# Designing a minibinder for a Halorhabdus ArsR family regulator

The target is an ArsR family transcriptional regulator from an unclassified Halorhabdus, and the sequence used may be just one domain of the protein.

Target sequence: MSYNESAGAGWKFVESSESAAALLDAALDLEPDEPVTRSELADVADVTLKQLYLDETIADLASAGVFESVEPKQDGEVTYVRNPDSEVLEAAERFDRALGERLDE

Starting minibinder (85 residues): GPPPEEVTYYIRVYPAREPNGTTRYHVSVAPSDGYFPLPALKPMPKKEALKVVEEFVEDLRENPDESFRIVPPPGWELYELEEEQ

Predicted starting complex, target first:
Amino acid sequence: MSYNESAGAGWKFVESSESAAALLDAALDLEPDEPVTRSELADVADVTLKQLYLDETIADLASAGVFESVEPKQDGEVTYVRNPDSEVLEAAERFDRALGERLDE
Amino acid sequence: GPPPEEVTYYIRVYPAREPNGTTRYHVSVAPSDGYFPLPALKPMPKKEALKVVEEFVEDLRENPDESFRIVPPPGWELYELEEEQ
Repeated sequence: MSYNESAGAGWKFVESSESAAALLDAALDLEPDEPVTRSELADVADVTLKQLYLDETIADLASAGVFESVEPKQDGEVTYVRNPDSEVLEAAERFDRALGERLDE
Repeated sequence: GPPPEEVTYYIRVYPAREPNGTTRYHVSVAPSDGYFPLPALKPMPKKEALKVVEEFVEDLRENPDESFRIVPPPGWELYELEEEQ
């Protein structure tokens, strides 16, 4: 796949989604092996649960490998687990650290 | 000029039968004038539906020119969702 076809697509996604930045930030704060419900993820990200149902950002991030959705065995609530091998999360963490250090100067 | 017509938002909750026998719920929000209803939400567990309805009600109460009606599914306790006007 040509790099030019995907250039800027990640930033356009973050810009166009009302919850993408908040969800990526929340994902960096999650424990890698701890499942969270959609409502718990909303709380960590400081977004409303209705917003997560109004947009498809969780599904898009799961398709991008940021989250894995886990079907419930008993409770009927879907849970999400941070993917510890996500290259998207690794890049997001590096971006956050680099920018944060410059803004503190 | 003439007074604006008051718009009522109908928050409807109705069951979606899952193939495995569990029940989930659709939440729909549509204004009485039919202008720009919200898109259909994925069916959700009852606990999440209650939270989502509360969040929509909170948003609507911030707009004093708007009113709402909650239409619960059969068998829910109506007063859990009903708010004093």

The target's site centres on a helical stretch carrying Leu49, Lys50, Tyr53 and Leu54. Nearby lie helical residues Arg38, Ser39 and Asp43, and a loop running from Gln74 to Glu77. The binder meets this surface mainly through its first helix and the preceding loop. All structures and binding effects described here are computed; none has been measured.

## 1. Met44Trp

The model suggests that Met44Trp leaves affinity far lower than in the starting design. The binder's Met44 lies in a loop against target Tyr53, and with tryptophan there the binder cannot be placed reliably. A rigid double ring may not fit where flexible methionine does. The starting design stays.

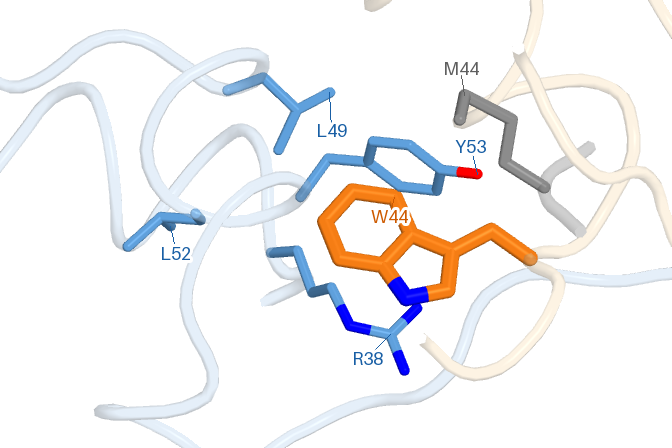
Met44Trp near target Arg38, Leu49 and Tyr53, with the old side chain gray, the new one orange and target residues blue. These views use one predicted model apiece and draw its polar contacts as dashes; the discussion ignores those that don't recur across predictions.

## 2. Arg24Phe + Lys42Ile + Lys51Arg

Incorporating Arg24Phe + Lys42Ile + Lys51Arg is predicted to boost affinity. On the binder's helix, Lys51 only rests against target Leu49, whereas arginine also forms a salt bridge to target Asp43 and a hydrogen bond to the backbone of target Ser39. In the binder's loop, Ile42 keeps the contact with target Tyr53. On its second strand, Phe24 replaces a hydrogen bond to target Gly76 with simple contact.

Arginine's reach and broad charged tip offer a plausible explanation, though no mutation is tested alone. All three are carried forward.

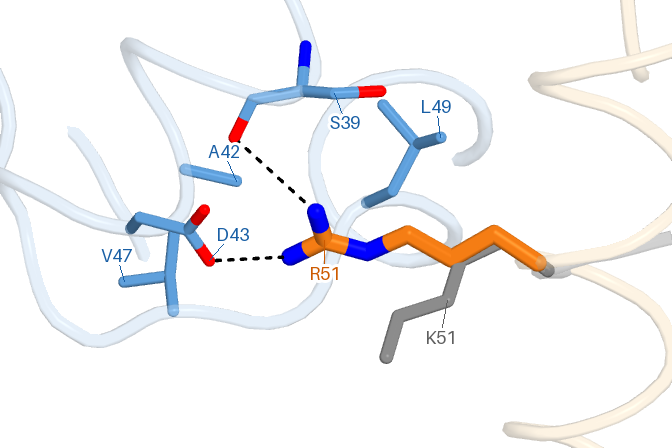
Lys51Arg with target Ser39, Asp43 and Leu49.

## 3. Glu48Thr

The mutation under evaluation is Glu48Thr, and the result is a far looser predicted binder than the best design so far. The binder's helical Glu48 touches target Leu49 and hydrogen-bonds to target Tyr53, despite lying near the like charge of target Glu77. Threonine yields no dependable complex, perhaps because its short, neutral side chain cannot reproduce that bond. It is discarded.

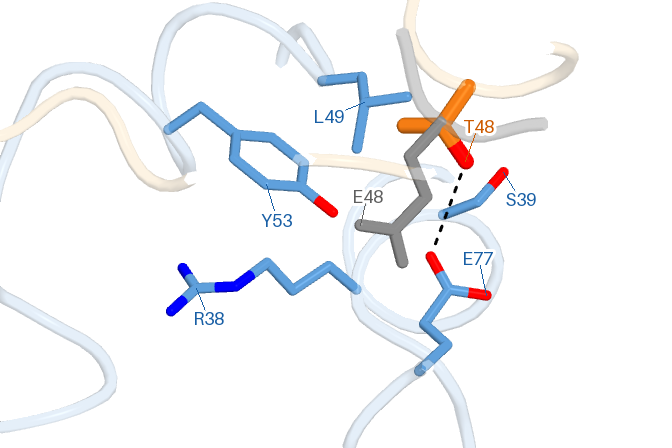
Glu48Thr with target Leu49, Tyr53 and Glu77.

## 4. Phe24Tyr + Ala40Glu + Glu48Thr + Glu55Leu

Our model estimates that Phe24Tyr + Ala40Glu + Glu48Thr + Glu55Leu greatly diminishes binding, leaving the binder's placement uncertain. Glu48Thr does this alone, so little can be learned about the others. Of these, Glu55Leu removes a helical carboxylate that hydrogen-bonds to the backbone of target Leu49 and Lys50. None is kept.

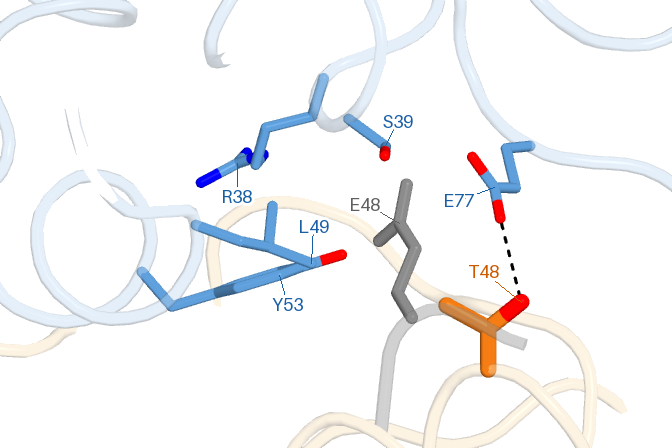
Glu48Thr with target Arg38, Leu49 and Tyr53.

## 5. Glu55Lys

For the Glu55Lys variant, the computed verdict is a severely impaired binder. The binder's Glu55 nestles against target Thr48, Leu49 and Lys50, where a helix begins. Exposed backbone NH groups at a helix start suit a carboxylate. Lysine cannot accept their hydrogen bonds and brings positive charge near target Lys50, which may explain why no credible complex emerges. Glutamate stays.

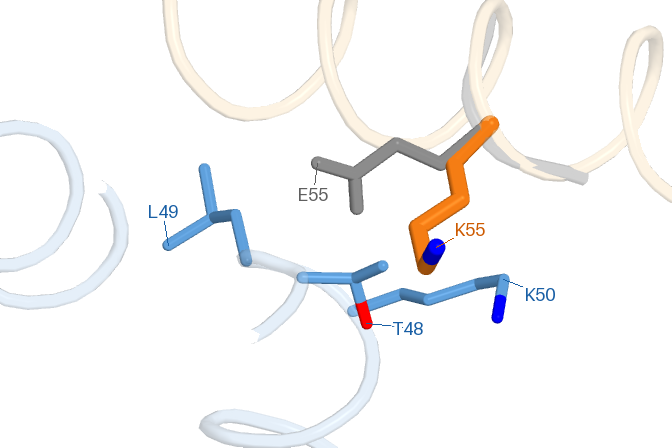
Glu55Lys laid onto the earlier design's pose, beside target Thr48, Leu49 and Lys50.

## 6. Phe24Ile + Arg51Lys + Val52Ile + Glu55Val

With Phe24Ile + Arg51Lys + Val52Ile + Glu55Val, predicted engagement with the target fades sharply, and the binding mode is unresolved. The binder gives up the arginine that reaches target Asp43 and the glutamate that grips the target backbone, while its position 52 grows beside target Leu49 and Lys50. The starting design tolerates lysine at 51, making Glu55Val a likelier but unproven cause. The set is dropped.

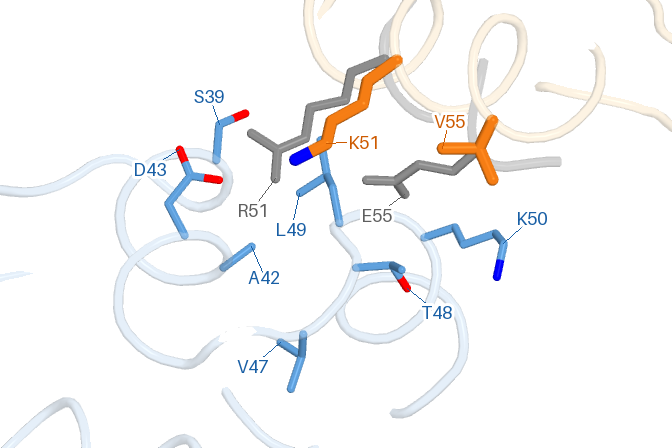
Arg51Lys and Glu55Val laid onto the earlier design's pose, near target Asp43, Leu49 and Lys50.

## 7. Ala40Thr + Leu41Met + Ile42Phe + Asp59Glu

The model suggests that Ala40Thr + Leu41Met + Ile42Phe + Asp59Glu leaves affinity far lower than before, with no trustworthy arrangement of the chains. The binder's Leu41 and Ile42 lie against target Tyr53, and its Asp59 forms a salt bridge to target Lys50. Phenylalanine could crowd the tyrosine, or the longer acid could be misplaced, but these effects cannot be separated. Nothing is retained.

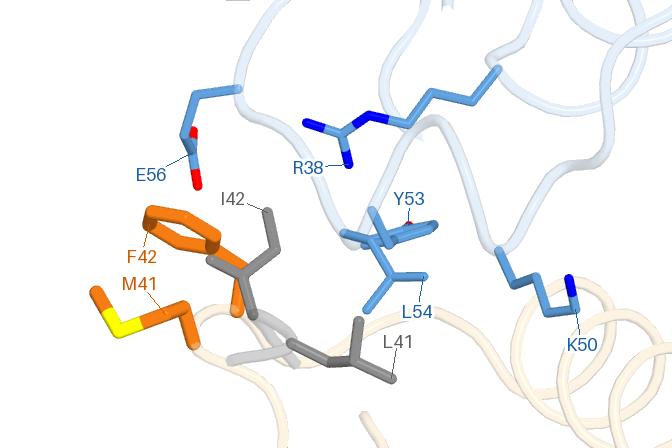
Ile42Phe and Leu41Met laid onto the earlier design's pose, near target Tyr53 and Leu54.

## 8. Glu48Asp

Incorporating Glu48Asp is expected to boost affinity. Aspartate keeps the hydrogen bond to target Tyr53 and the contact with target Leu49. It no longer presses against target Glu77, although their charges remain close.

Elsewhere, the binder's Ile42 gains a backbone-to-backbone hydrogen bond with target Tyr53, its Lys47 bonds to target Ser39, and its Phe24 meets target Glu77. Its Pro45 leaves the target loop, and its Arg51 loses the bond to target Ser39. The shorter acid seems to let the binder settle more favorably, and it is carried forward.

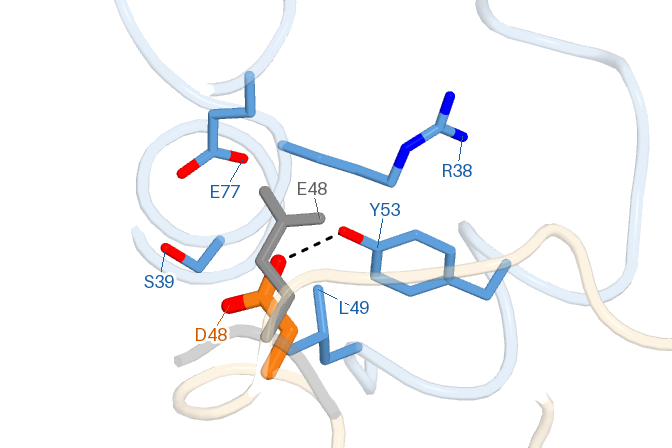
Glu48Asp with target Leu49, Tyr53 and Glu77.

## 9. Phe24Glu + Pro39Lys + Glu55Gly

Phe24Glu + Pro39Lys + Glu55Gly gives a looser predicted binder than the best design so far. The binder's Gly55 only grazes target Lys50, without glutamate's hydrogen bonds, and its Glu24 loses contact with target Glu77, possibly through repulsion. The backbone bond from binder Ile42 also disappears. Lys39, in the binder's loop, leans on target Leu54, but this apparently cannot compensate. The variant is set aside.

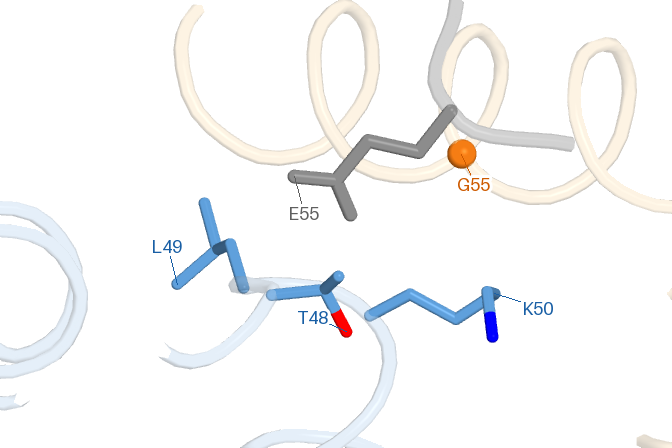
Glu55Gly with target Thr48, Leu49 and Lys50.

## 10. Asp48Ile

Our model estimates that Asp48Ile greatly diminishes binding. Isoleucine touches target Leu49, Tyr53 and Glu77 but cannot hydrogen-bond to the tyrosine. The binder's Lys47 also loses its bond to target Ser39 and its salt bridge to target Glu77. Removing a like charge might look attractive, yet these polar interactions appear to matter more. Aspartate stays.

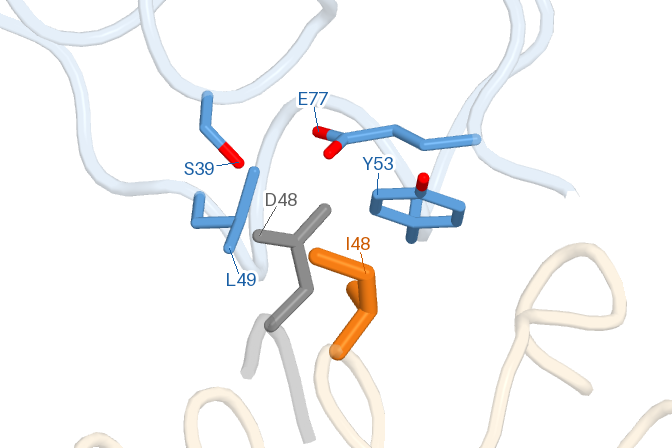
Asp48Ile with target Ser39, Leu49, Tyr53 and Glu77.

## 11. Asp48Phe

The computed verdict on Asp48Phe is a severely impaired binder, with no well-defined position on the target. The ring adds bulk and offers no comparable hydrogen bond to target Tyr53. Together with threonine and isoleucine, it suggests that this position needs a carboxylate. It is not adopted.

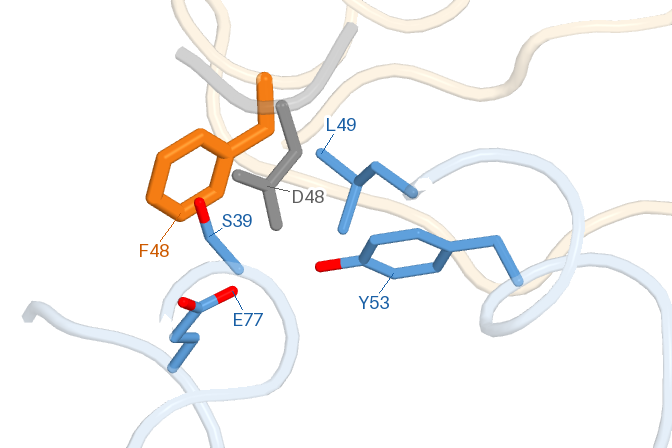
Asp48Phe with target Leu49, Tyr53 and Glu77.

## 12. Met44Ala + Lys47Glu + Glu55Ile

With Met44Ala + Lys47Glu + Glu55Ile, engagement with the target likely fades sharply, and the model finds no convincing complex. Alanine shortens the side chain lying on target Tyr53, glutamate reverses the charge paired with target Glu77, and isoleucine cannot bond to the backbone of target Leu49 and Lys50. Any of these could be responsible, and all are dropped.

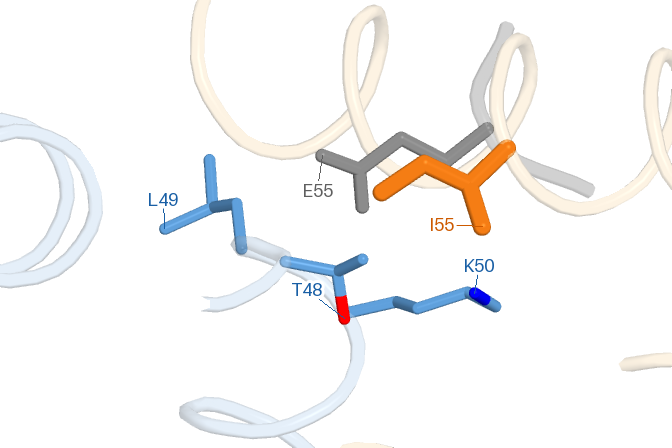
Glu55Ile laid onto the earlier design's pose, beside target Thr48, Leu49 and Lys50.

## 13. Ala40Gly + Leu41Phe + Asp59Tyr

The model suggests that Ala40Gly + Leu41Phe + Asp59Tyr leaves affinity lower than before. The binder's Phe41 only brushes target Tyr53 and Leu54, where leucine sits snugly, and its Tyr59 gives up the salt bridge to target Lys50. Binder position 40 remains marginal. Larger rings bring less contact here, which probably explains the decline. None is kept.

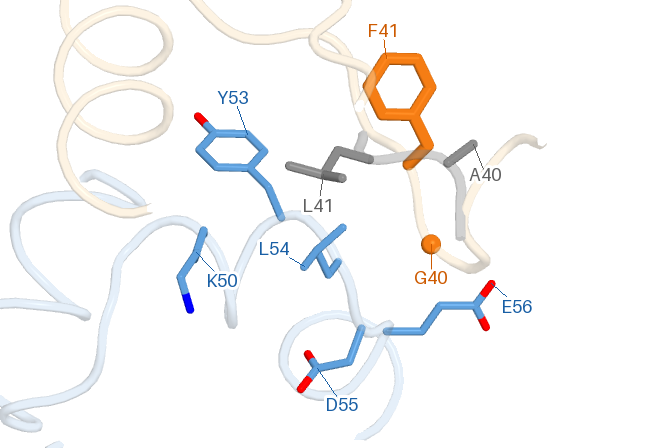
Leu41Phe and Ala40Gly with target Tyr53 and Leu54.

## 14. Gly21Arg + Ile42Val + Glu55His

Incorporating Gly21Arg + Ile42Val + Glu55His is predicted to reduce affinity. Arg21, in a binder loop, gains a hydrogen bond to the backbone of target Gly76, but binder Val42 loses the backbone bond to target Tyr53. The binder's His55 still touches target Thr48, Leu49 and Lys50, without glutamate's hydrogen bonds. Filling that space seems insufficient, though histidine is not tested alone. The variant is discarded.

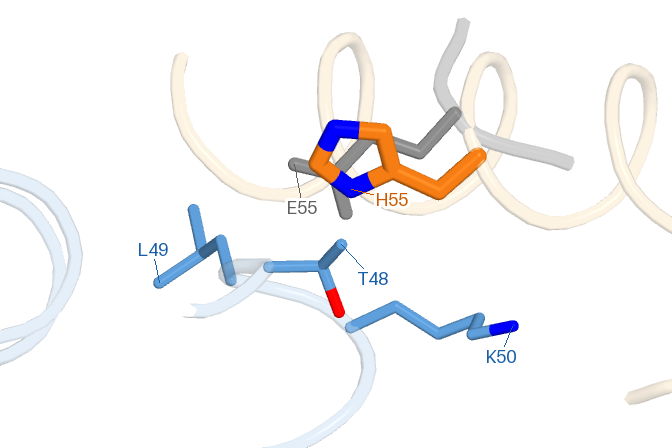
Glu55His with target Thr48, Leu49 and Lys50.

## 15. Pro39Lys

Pro39Lys, evaluated alone, gives about as tight a predicted binder as the best design so far. Lysine makes fuller contact with target Leu54 than proline does, to no evident benefit. This points to the other mutations as the source of the decline in variant 9. Proline stays.

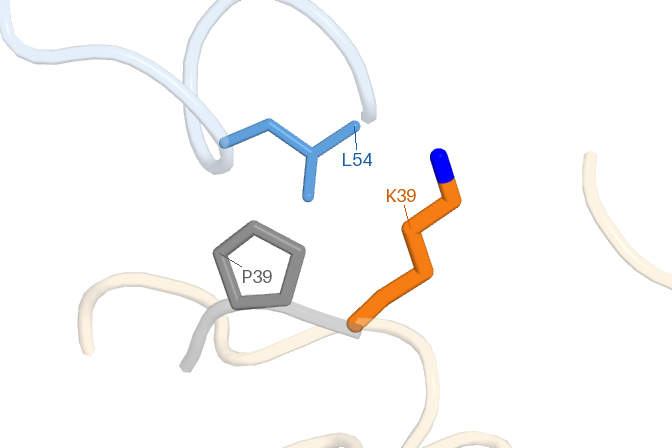
Pro39Lys beside target Leu54.

## 16. Phe24Ala + Lys47Ser + Arg51Gln + Asp59Ser

Our model estimates that Phe24Ala + Lys47Ser + Arg51Gln + Asp59Ser diminishes binding. The binder's salt bridges from positions 47, 51 and 59 to target Glu77, Asp43 and Lys50, respectively, all vanish, as does its ring contact with target Glu77. The complex still forms in the model, suggesting that these pairs strengthen the interface without being indispensable. The set is dropped.

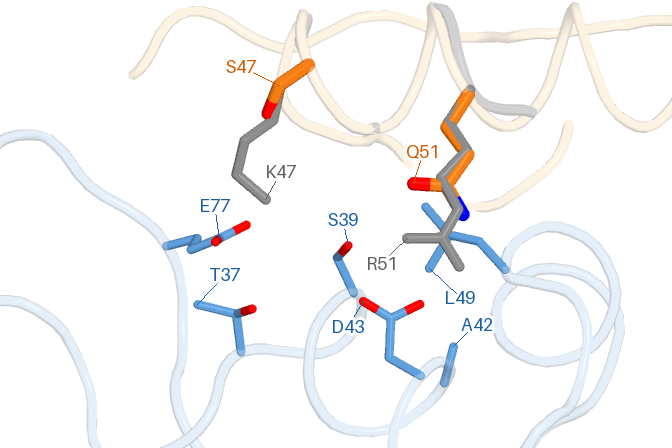
Arg51Gln and Lys47Ser with target Ser39, Asp43, Leu49 and Glu77.

## 17. Phe36Ile

For Phe36Ile, the computed verdict is a roughly equivalent binder. Neither side chain at this binder loop position keeps contact with the target, consistent with the lack of effect. Phenylalanine is retained.

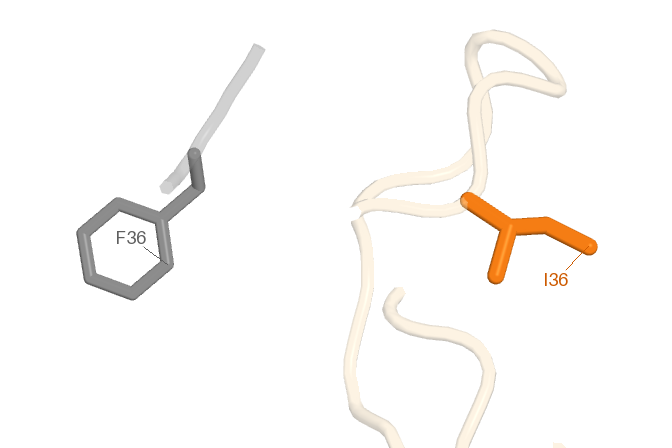
Phe36Ile, with the old binder laid onto the new pose and no target residue near enough to draw.

## 18. Leu41Phe + Lys47Ile + Glu55Ile + Phe56Thr

With Leu41Phe + Lys47Ile + Glu55Ile + Phe56Thr, predicted engagement fades sharply and the binder has no reliable placement. Its helix loses the charge facing target Glu77, the carboxylate holding the target backbone and the ring against target Lys50. Blame cannot be assigned, but every variant replacing binder Glu55 has fared worse. These mutations are left behind.

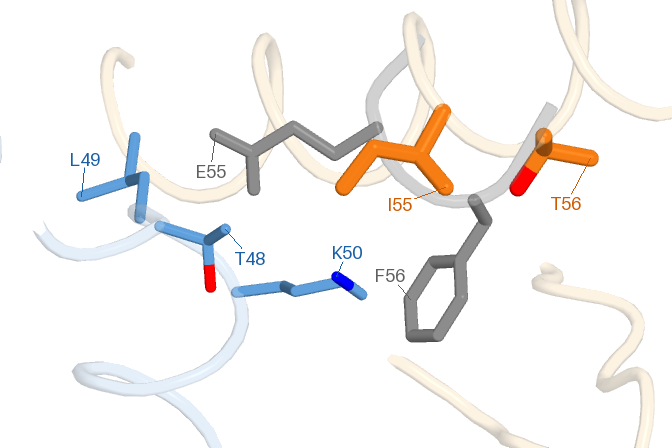
Glu55Ile and Phe56Thr laid onto the earlier design's pose, near target Thr48, Leu49 and Lys50.

## 19. Val7Ile + Pro31Leu + Pro39Lys + Leu41Lys

The model suggests that Val7Ile + Pro31Leu + Pro39Lys + Leu41Lys leaves affinity higher than before. Where the binder's Leu41 rests on target Tyr53 and Leu54, lysine keeps the Leu54 contact and forms a salt bridge to target Glu56. It also takes over the backbone bond to target Tyr53 from binder Ile42. The binder's Leu38 now meets target Lys50, and its Val52 meets target Tyr53.

Binder positions 7 and 31 make no lasting target contact, and Pro39Lys is neutral alone. Leu41Lys is therefore the likeliest contributor, though it is not isolated. All four are kept.

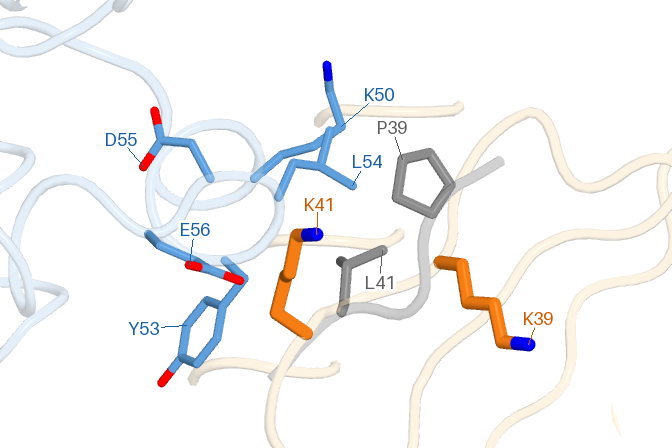
Leu41Lys and Pro39Lys with target Tyr53, Leu54 and Glu56.

## The final design

Variant 19 is the best overall, with a confidently modelled interface and far better predicted binding than the start. It carries Val7Ile + Arg24Phe + Pro31Leu + Pro39Lys + Leu41Lys + Lys42Ile + Glu48Asp + Lys51Arg.

Final sequence: GPPPEEITYYIRVYPAREPNGTTFYHVSVALSDGYFPLKAKIPMPKKDALRVVEEFVEDLRENPDESFRIVPPPGWELYELEEEQ

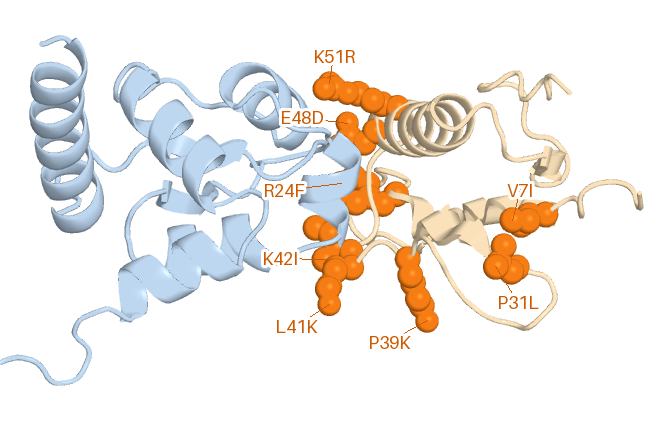
The final complex, with the target pale blue, the binder pale orange and side chains that differ from the start as orange spheres.

## What the target wants from a binder

The predictions favor two acidic anchors on the binder's helix. Position 48 needs a carboxylate to hydrogen-bond with target Tyr53, preferably aspartate. Position 55 suits glutamate, which bonds to the backbone of target Leu49 and Lys50.

Around these, they favor complementary charges, although the evidence comes from combined mutations: binder Lys41 for target Glu56, Lys47 for target Glu77, Arg51 for target Asp43, and Asp59 for target Lys50. Nonpolar side chains complete the fit, with binder Ile42 and Met44 against target Tyr53, and binder Val52 and Phe56 against target Lys50.

The predictions argue against threonine or hydrophobic residues at binder position 48, lysine at 55 and tryptophan at 44. Other replacements at 55, and phenylalanine at 41 or 42, appear only in poorer combinations and are best treated as risky.